Client: My target is an LD-carboxypeptidase from Actinomycetes, possibly just one domain: MESLRYPPKPRPGDRVAVVSPSAGLPAVFPHVYELGLRRLREEFGLEPVEYPTTRALGADPRDRARDVTAAFADPTVTAVLATVGGTT

My starting binder is a nanobody: QVQLVESGGGLVQVGGSLRLSCVVSGSIHPNSWLGWYRQAPGKRREMVADILGESNTLYAGSVKGRFTISRDNAKKTSYLQMNNVKPEDTGVYYCRLRYPNEYWGQGTQVTVSS

Structure prediction before any mutation:
């Protein structure tokens, strides 16, 4: 499931989903994660939307996949960002 | 402390309908998964239907078109409307909340009789 769609360039005010498709790195590095969210809001004017497994350390891979599926299905979300070390 | 209480289980005839309810006590994040899983004797627990927030729904293929999940965040309640039930729908139905932690109810028995 690595055939990601490339959304239009996000604009200020846009909602962007933040998901953890592989591991809950925000649970391990909360300060780095919070800094990232702050930059999205303050430097880019975006509205990050956190999902149930985004900062969950030990989530079942199926739960992480459900988050990703929901993010792509939400018409109010213009981009999906992954927390896995800048791979997206 | 979050607790989940299921109700509405029981005996139902093949082809009949049953409505399950799950009420959450405590705080609930509005963007959480609040759904239904089931376990038949000798089988693994499986997802039946799930809902993120009040509108993003997922269904197992075996129940799609027959079951409907809905959710009322103001009442902290998830509903599973089971229509046209089949013998294979027999099992213990569990409510599950996810954000970020996972919480389970005690389960409610659904038995489909012919």
């Amino acid at each position: 499931m690595e055939s990601l769609r490339y959304p239009p360039k996000p604009r200020p005010g846009d909602r962007v989903a933040v998901v953890s498709p592989s591991a809950g790195l925000p649970a391990v590095f909360p300060h780095v994660y919070e800094l990232g969210l702050r930059r999205l809001r303050e430097e880019f004017g975006l509205e990050p939307v956190e999902y149930p497994t985004t900062r969950a350390l030990g989530a079942d891979p199926r739960d992480r996949a459900r988050d990703v599926t929901a993010a792509f299905a939400d018409p109010t979300v213009t981009a999906v960002l992954a927390t896995v070390g800048g791979t997206t | 402390q979050v607790q989940l209480v299921e109700s509405g289980g029981g005996l139902v005839q093949v082809g009949g309908s049953l409505r399950l309810s799950c009420v959450v006590s405590g705080s609930i994040h509005p963007n959480s998964w609040l759904g239904w899983y089931r376990q038949a004797p000798g089988k693994r627990r499986e997802m039946v239907a799930d809902i993120l927030g009040e509108s993003n729904t997922l269904y197992a293929g075996s129940v799609k078109g027959r079951f409907t999940i809905s959710r009322d965040n103001a009442k902290k309640t998830s509903y599973l409307q089971m229509n046209n039930v089949k013998p294979e729908d027999t099992g213990v139905y569990y409510c599950r909340l996810r954000y970020p932690n996972e919480y389970w109810g005690q389960g409610t028995q659904v038995t489909v009789s012919s």

Where do they meet?

Consultant: The target offers a strand and loop from Val49 to Ala56, plus a helix bearing Asp63, Arg66, Asp67, Ala70 and Ala73. Numbering is sequential along each chain, not an antibody scheme. Every structure and change in binding I describe is predicted, not measured. Each trial is compared with the template, the best design so far.

Client: Does p.Arg96Gln in the binder weaken or strengthen binding?

Consultant: It weakens predicted binding. Arg96, in the binder's CDR3 loop, forms a salt bridge with target Asp63. Glutamine is shorter and uncharged, so it cannot replace that pairing, and the variant has no reliable placement on the target.

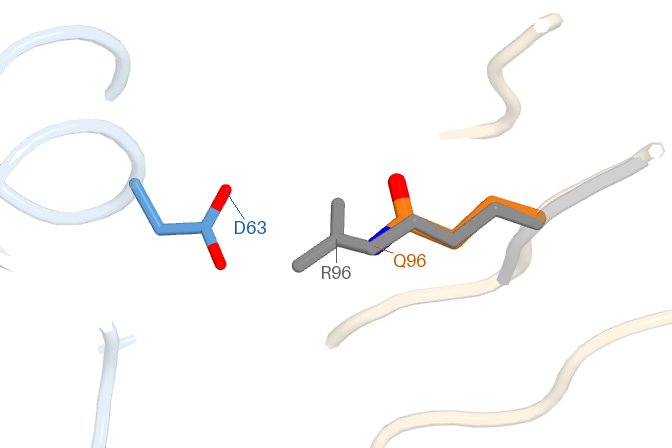
p.Arg96Gln overlaid on the template's pose near target Asp63, with the old side chain gray, the new one orange and target residues blue. The close-ups each come from a single predicted structure, whose polar contacts are dashed; the text counts only contacts that most of the models share.

Client: How would you characterise the impact of p.Arg96Thr on the bound state?

Consultant: The modelled bound state is destabilised, and its geometry becomes uncertain. Threonine is neutral and shorter still, suggesting that polarity alone does not satisfy target Asp63.

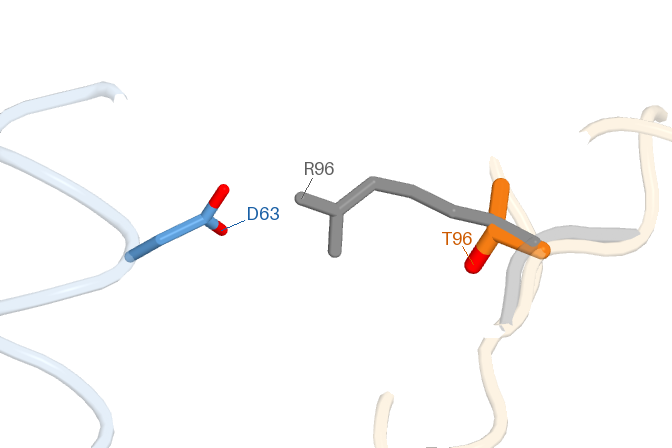
p.Arg96Thr overlaid on the template's pose near target Asp63.

Client: Any binding penalty or bonus from p.Asn56Tyr?

Consultant: A predicted bonus, and this becomes the template. In CDR2, Asn56 only grazes target Ala70, Ala73 and Asp74, whereas tyrosine rests against both alanines. Their small side chains probably leave room for a broad ring to cover the helix surface.

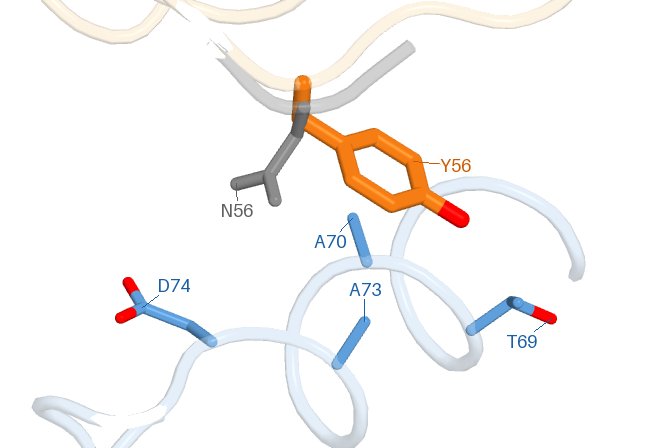
p.Asn56Tyr beside target Thr69, Ala70, Ala73 and Asp74.

Client: What outcome would you anticipate from p.Pro100Thr?

Consultant: Essentially no predicted change, so proline stays. Either residue at this CDR3 position lies against target Arg55 and Ala56. Binder Arg98 loses its contact with target Pro52, without an evident net cost.

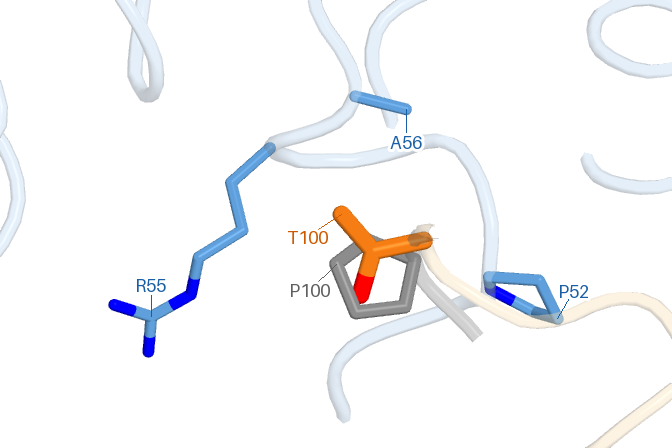
p.Pro100Thr with target Pro52, Arg55 and Ala56.

Client: Rank p.Tyr99Leu against the template: which binds more strongly?

Consultant: The template, by prediction. Tyr99 in CDR3 hydrogen-bonds to target Glu50 and leans on target Tyr51 and Pro52. Leucine has neither the hydroxyl nor the flat ring, which may be why the variant cannot be placed with confidence.

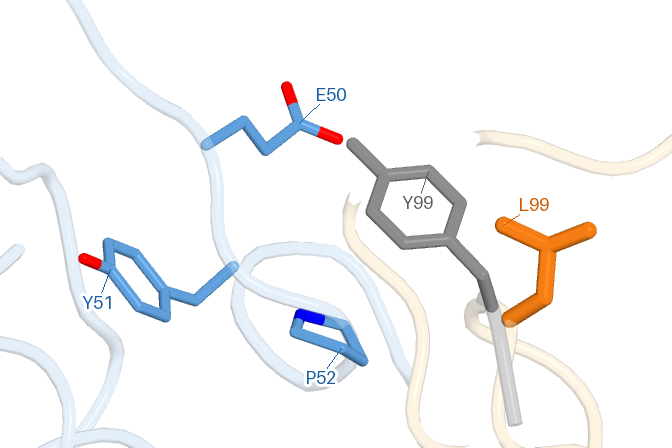
p.Tyr99Leu with target Glu50, Tyr51 and Pro52.

Client: A colleague wonders whether p.Arg96Met binds better or worse than the template. Your opinion?

Consultant: Far worse, the prediction says. Arg96 pairs with target Asp63 despite lying near the target's positive Arg66. Methionine removes that possible repulsion but also the salt bridge, and no dependable pose emerges. A long side chain alone seems insufficient.

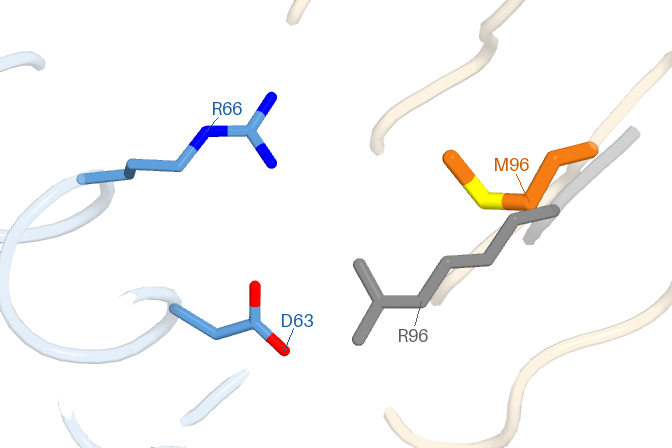
p.Arg96Met near target Asp63 and Arg66.

Client: Does p.Arg96His strengthen or weaken binding?

Consultant: It greatly weakens computed binding, leaving the binder's position unclear. Histidine is mostly uncharged at neutral pH and lacks arginine's reach, so it is probably a poor partner for target Asp63.

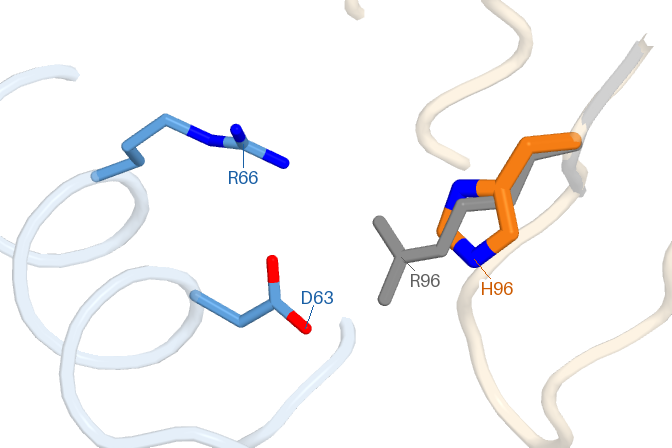
p.Arg96His overlaid on the template's pose near target Asp63 and Arg66.

Client: What does p.Arg96Asn do to the bound state?

Consultant: The predicted complex is strongly destabilised, again with no trustworthy arrangement. A short, neutral amide cannot form the salt bridge to target Asp63. Every replacement discussed points to a need for arginine's charge and length.

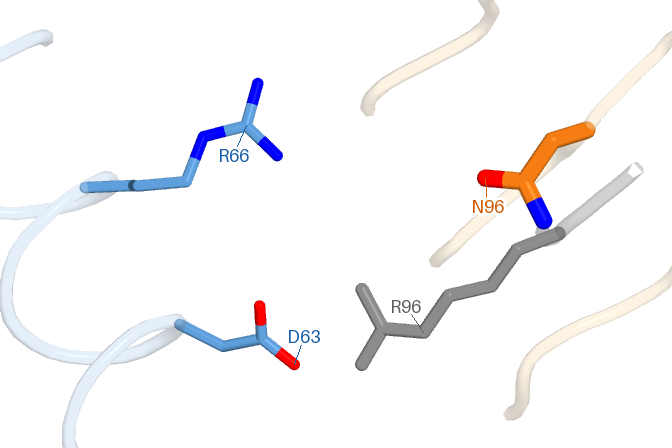
p.Arg96Asn near target Asp63 and Arg66.

Client: Any bonus or penalty from p.Leu52Ile?

Consultant: A large predicted penalty. The binder's Leu52, in CDR2, sits against target Tyr51 and Pro52. Isoleucine is similarly hydrophobic but branches nearer the backbone, so shape may be the problem, though the variant's pose is too uncertain to tell.

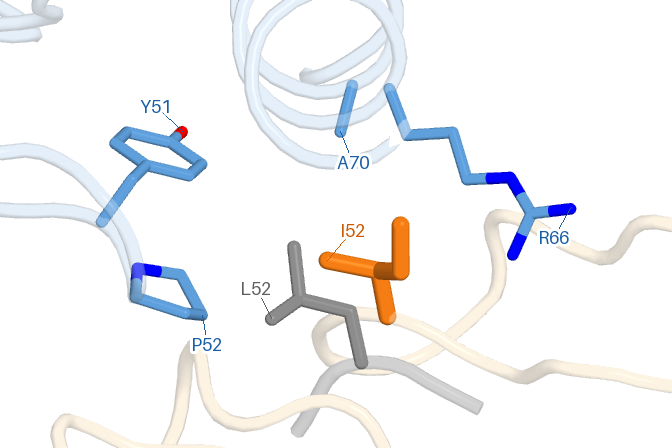
p.Leu52Ile with target Tyr51, Pro52, Arg66 and Ala70.

Client: What would you expect from p.Trp33Tyr?

Consultant: About the same modelled binding, so tryptophan stays. Trp33 in CDR1 contacts target Pro52 and Arg66 and hydrogen-bonds to target Asp67. Tyrosine does all this and adds a bond to that aspartate's backbone. An aromatic ring with a hydrogen-bond donor appears sufficient.

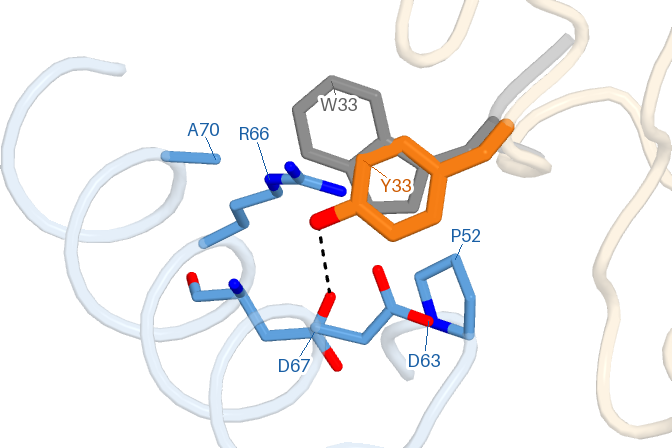
p.Trp33Tyr among target Pro52, Arg66 and Asp67.

Client: Which binds more strongly, p.Arg98Lys or the template?

Consultant: Neither; they are predicted to be equivalent, and the template stands. Arg98 in CDR3 touches target Pro52 and forms a salt bridge with target Asp63, while lysine only brushes these and nearby residues. That suggests this bridge contributes little overall.

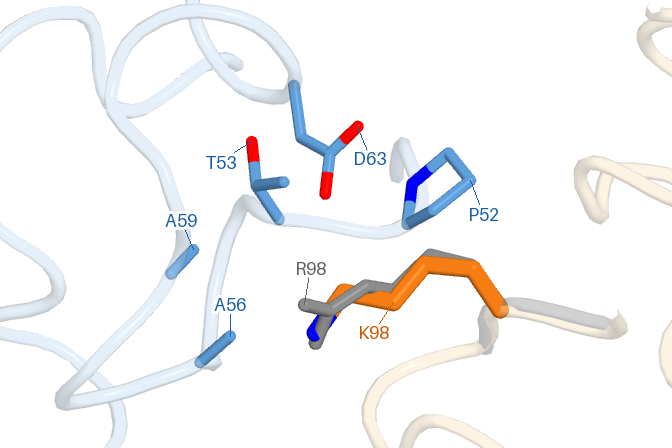
p.Arg98Lys with target Pro52, Thr53, Ala56, Ala59 and Asp63.

Client: My colleagues disagree over how p.Leu52Pro compares with the template. What is your view?

Consultant: It is expected to bind far more poorly. The leucine's fit against target Tyr51 and Pro52 gives way to an unresolved pose. Proline reaches less far and restricts the backbone, and either could disturb CDR2.

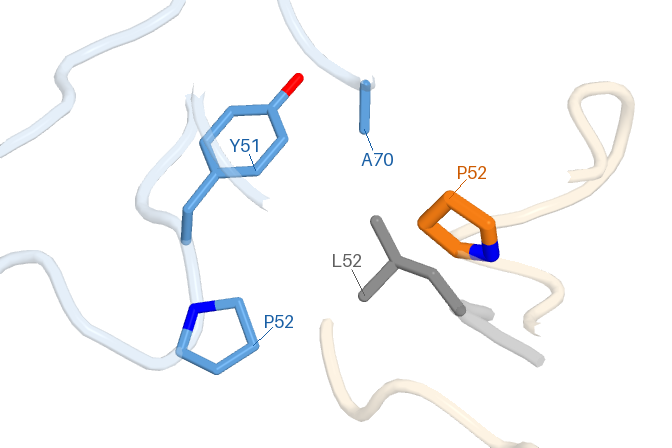
p.Leu52Pro with target Tyr51, Pro52 and Ala70.

Client: Does p.Arg98Leu weaken or strengthen binding?

Consultant: It greatly strengthens predicted binding, and joins Tyr56 in the template. Leucine gives up the salt bridge but nestles against target Pro52 and Asp63. Burying a charge means shedding bound water, so a compact hydrophobic group plausibly fills this space more cheaply than arginine or lysine. Binder Arg96 still supplies a positive charge nearby.

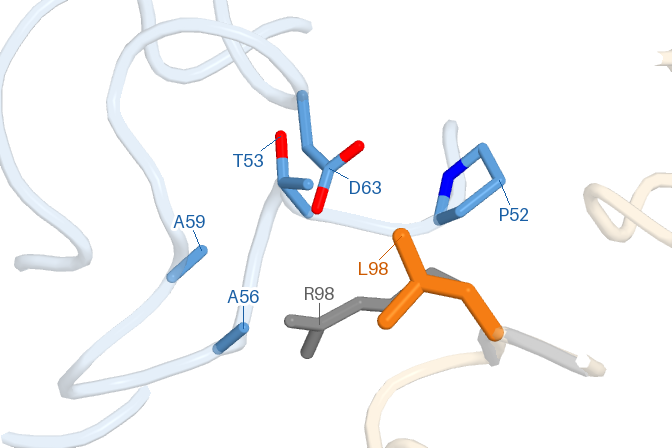
p.Arg98Leu with target Pro52, Thr53, Ala56, Ala59 and Asp63.

Client: How would you characterise the bound state with p.Leu52Met?

Consultant: It is greatly destabilised in the model. Methionine keeps leucine's contacts with target Tyr51 and Pro52 and even reaches Ala70. However, binder Tyr99 loses its hydrogen bond and packing with target Glu50, and binder Pro100 parts from target Arg55. The longer side chain may shift how CDR3 sits.

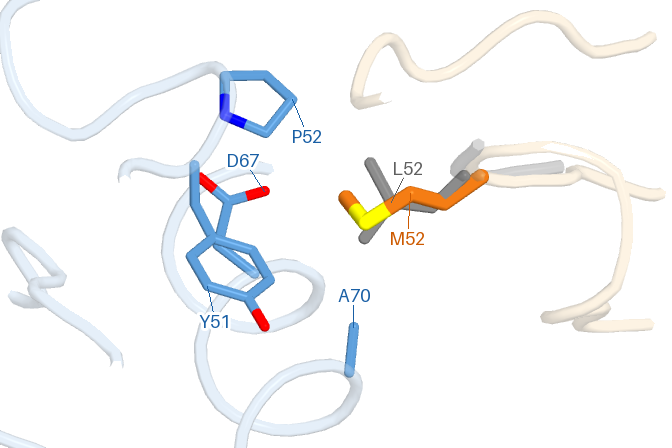
p.Leu52Met with target Tyr51, Pro52, Asp67 and Ala70.

Client: Any penalty or bonus from p.Tyr99Leu on this template?

Consultant: A heavy computed penalty. Tyrosine engages target Glu50, Tyr51 and Pro52, whereas leucine makes no consistent contact, and binder Pro100 loses its contact with target Arg55. The ring and hydroxyl seem to help hold this part of CDR3 in place.

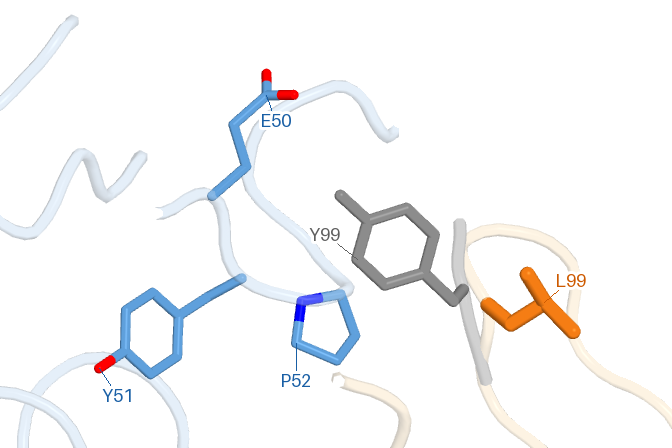
p.Tyr99Leu beside target Glu50, Tyr51 and Pro52.

Client: What would you anticipate from p.Pro100Thr now?

Consultant: A predicted improvement, which the template adopts. Proline rests on target Arg55 and Ala56; threonine keeps the Arg55 contact and forms a backbone-to-backbone hydrogen bond with target Pro52. Unlike proline, it has a backbone NH to donate. The same mutation is neutral alongside binder Arg98, so Leu98 may let the loop settle where this bond can form.

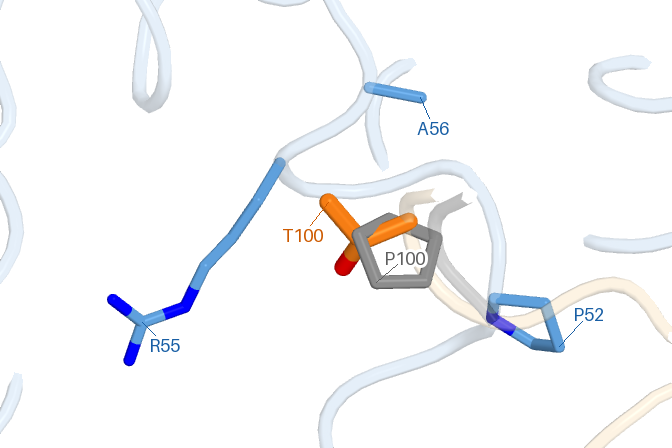
p.Pro100Thr beside target Pro52, Arg55 and Ala56.

Client: How does p.Leu98Ile rank against the template?

Consultant: They look equivalent in the prediction, so leucine stays. Isoleucine keeps the contact with target Pro52 but not Asp63, while binder Trp33 gains one with target Ala70. This position apparently tolerates either branching pattern.

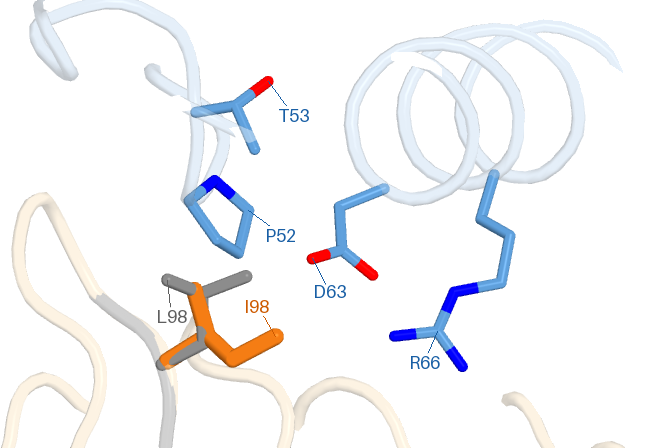
p.Leu98Ile with target Pro52, Thr53, Asp63 and Arg66.

Client: A colleague asks whether p.Trp33Tyr binds better or worse than the current template. Which is it?

Consultant: Neither; predicted binding is comparable, and tryptophan stays. Tyrosine keeps the contact with target Pro52 and trades packing against target Arg66 for Asp67, hydrogen-bonding to that aspartate's backbone as well as its side chain. Again, the extra bond brings no clear gain.

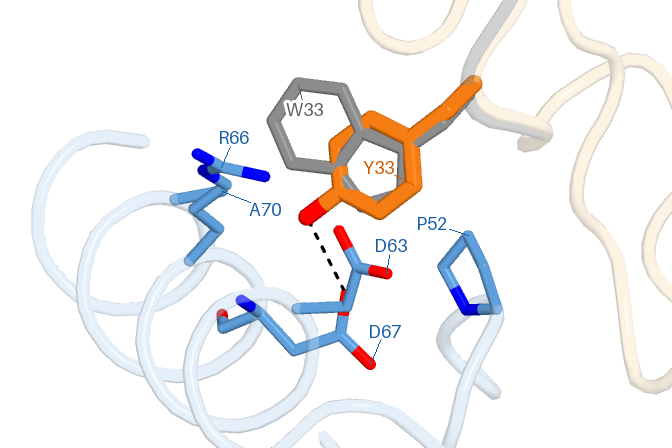
p.Trp33Tyr beside target Pro52, Arg66 and Asp67.

Client: Which design is best overall?

Consultant: The one carrying p.Asn56Tyr + p.Arg98Leu + p.Pro100Thr. It is predicted to bind far better than the start, with a confidently modelled interface. Its sequence is: QVQLVESGGGLVQVGGSLRLSCVVSGSIHPNSWLGWYRQAPGKRREMVADILGESYTLYAGSVKGRFTISRDNAKKTSYLQMNNVKPEDTGVYYCRLLYTNEYWGQGTQVTVSS

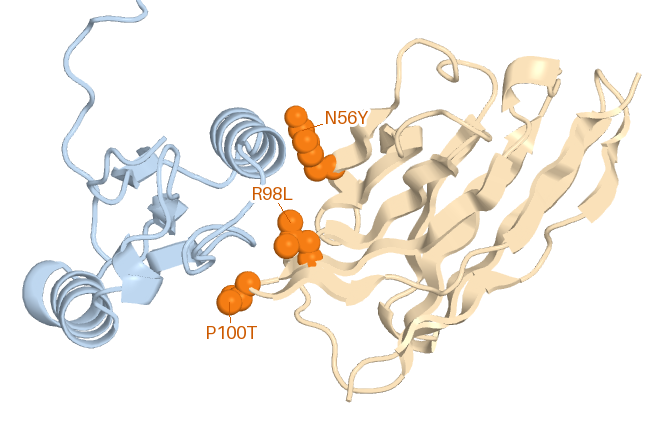
The whole complex, with the target pale blue, the binder pale orange and the side chains of p.Asn56Tyr + p.Arg98Leu + p.Pro100Thr as orange spheres.

Client: So what does this target want from a binder?

Consultant: The predictions favour surrounding target Pro52 with well-fitted hydrophobic and aromatic groups. On the binder, that means leucine at 52, leucine or isoleucine at 98, tyrosine at 99 to reach target Glu50, and tryptophan or tyrosine at 33 to bond with target Asp67. With Leu98 present, they also favour threonine at 100, probably for its backbone NH.

Along the target's helix, they favour binder Tyr56 over the alanines and binder Arg96 paired with Asp63. Salt bridges differ in value here: the one from 96 appears essential, while the one from 98 is better traded for packing. The changes to avoid are neutral replacements for binder Arg96, leucine at 99, and reshaping Leu52, where even isoleucine or methionine carries a large predicted cost.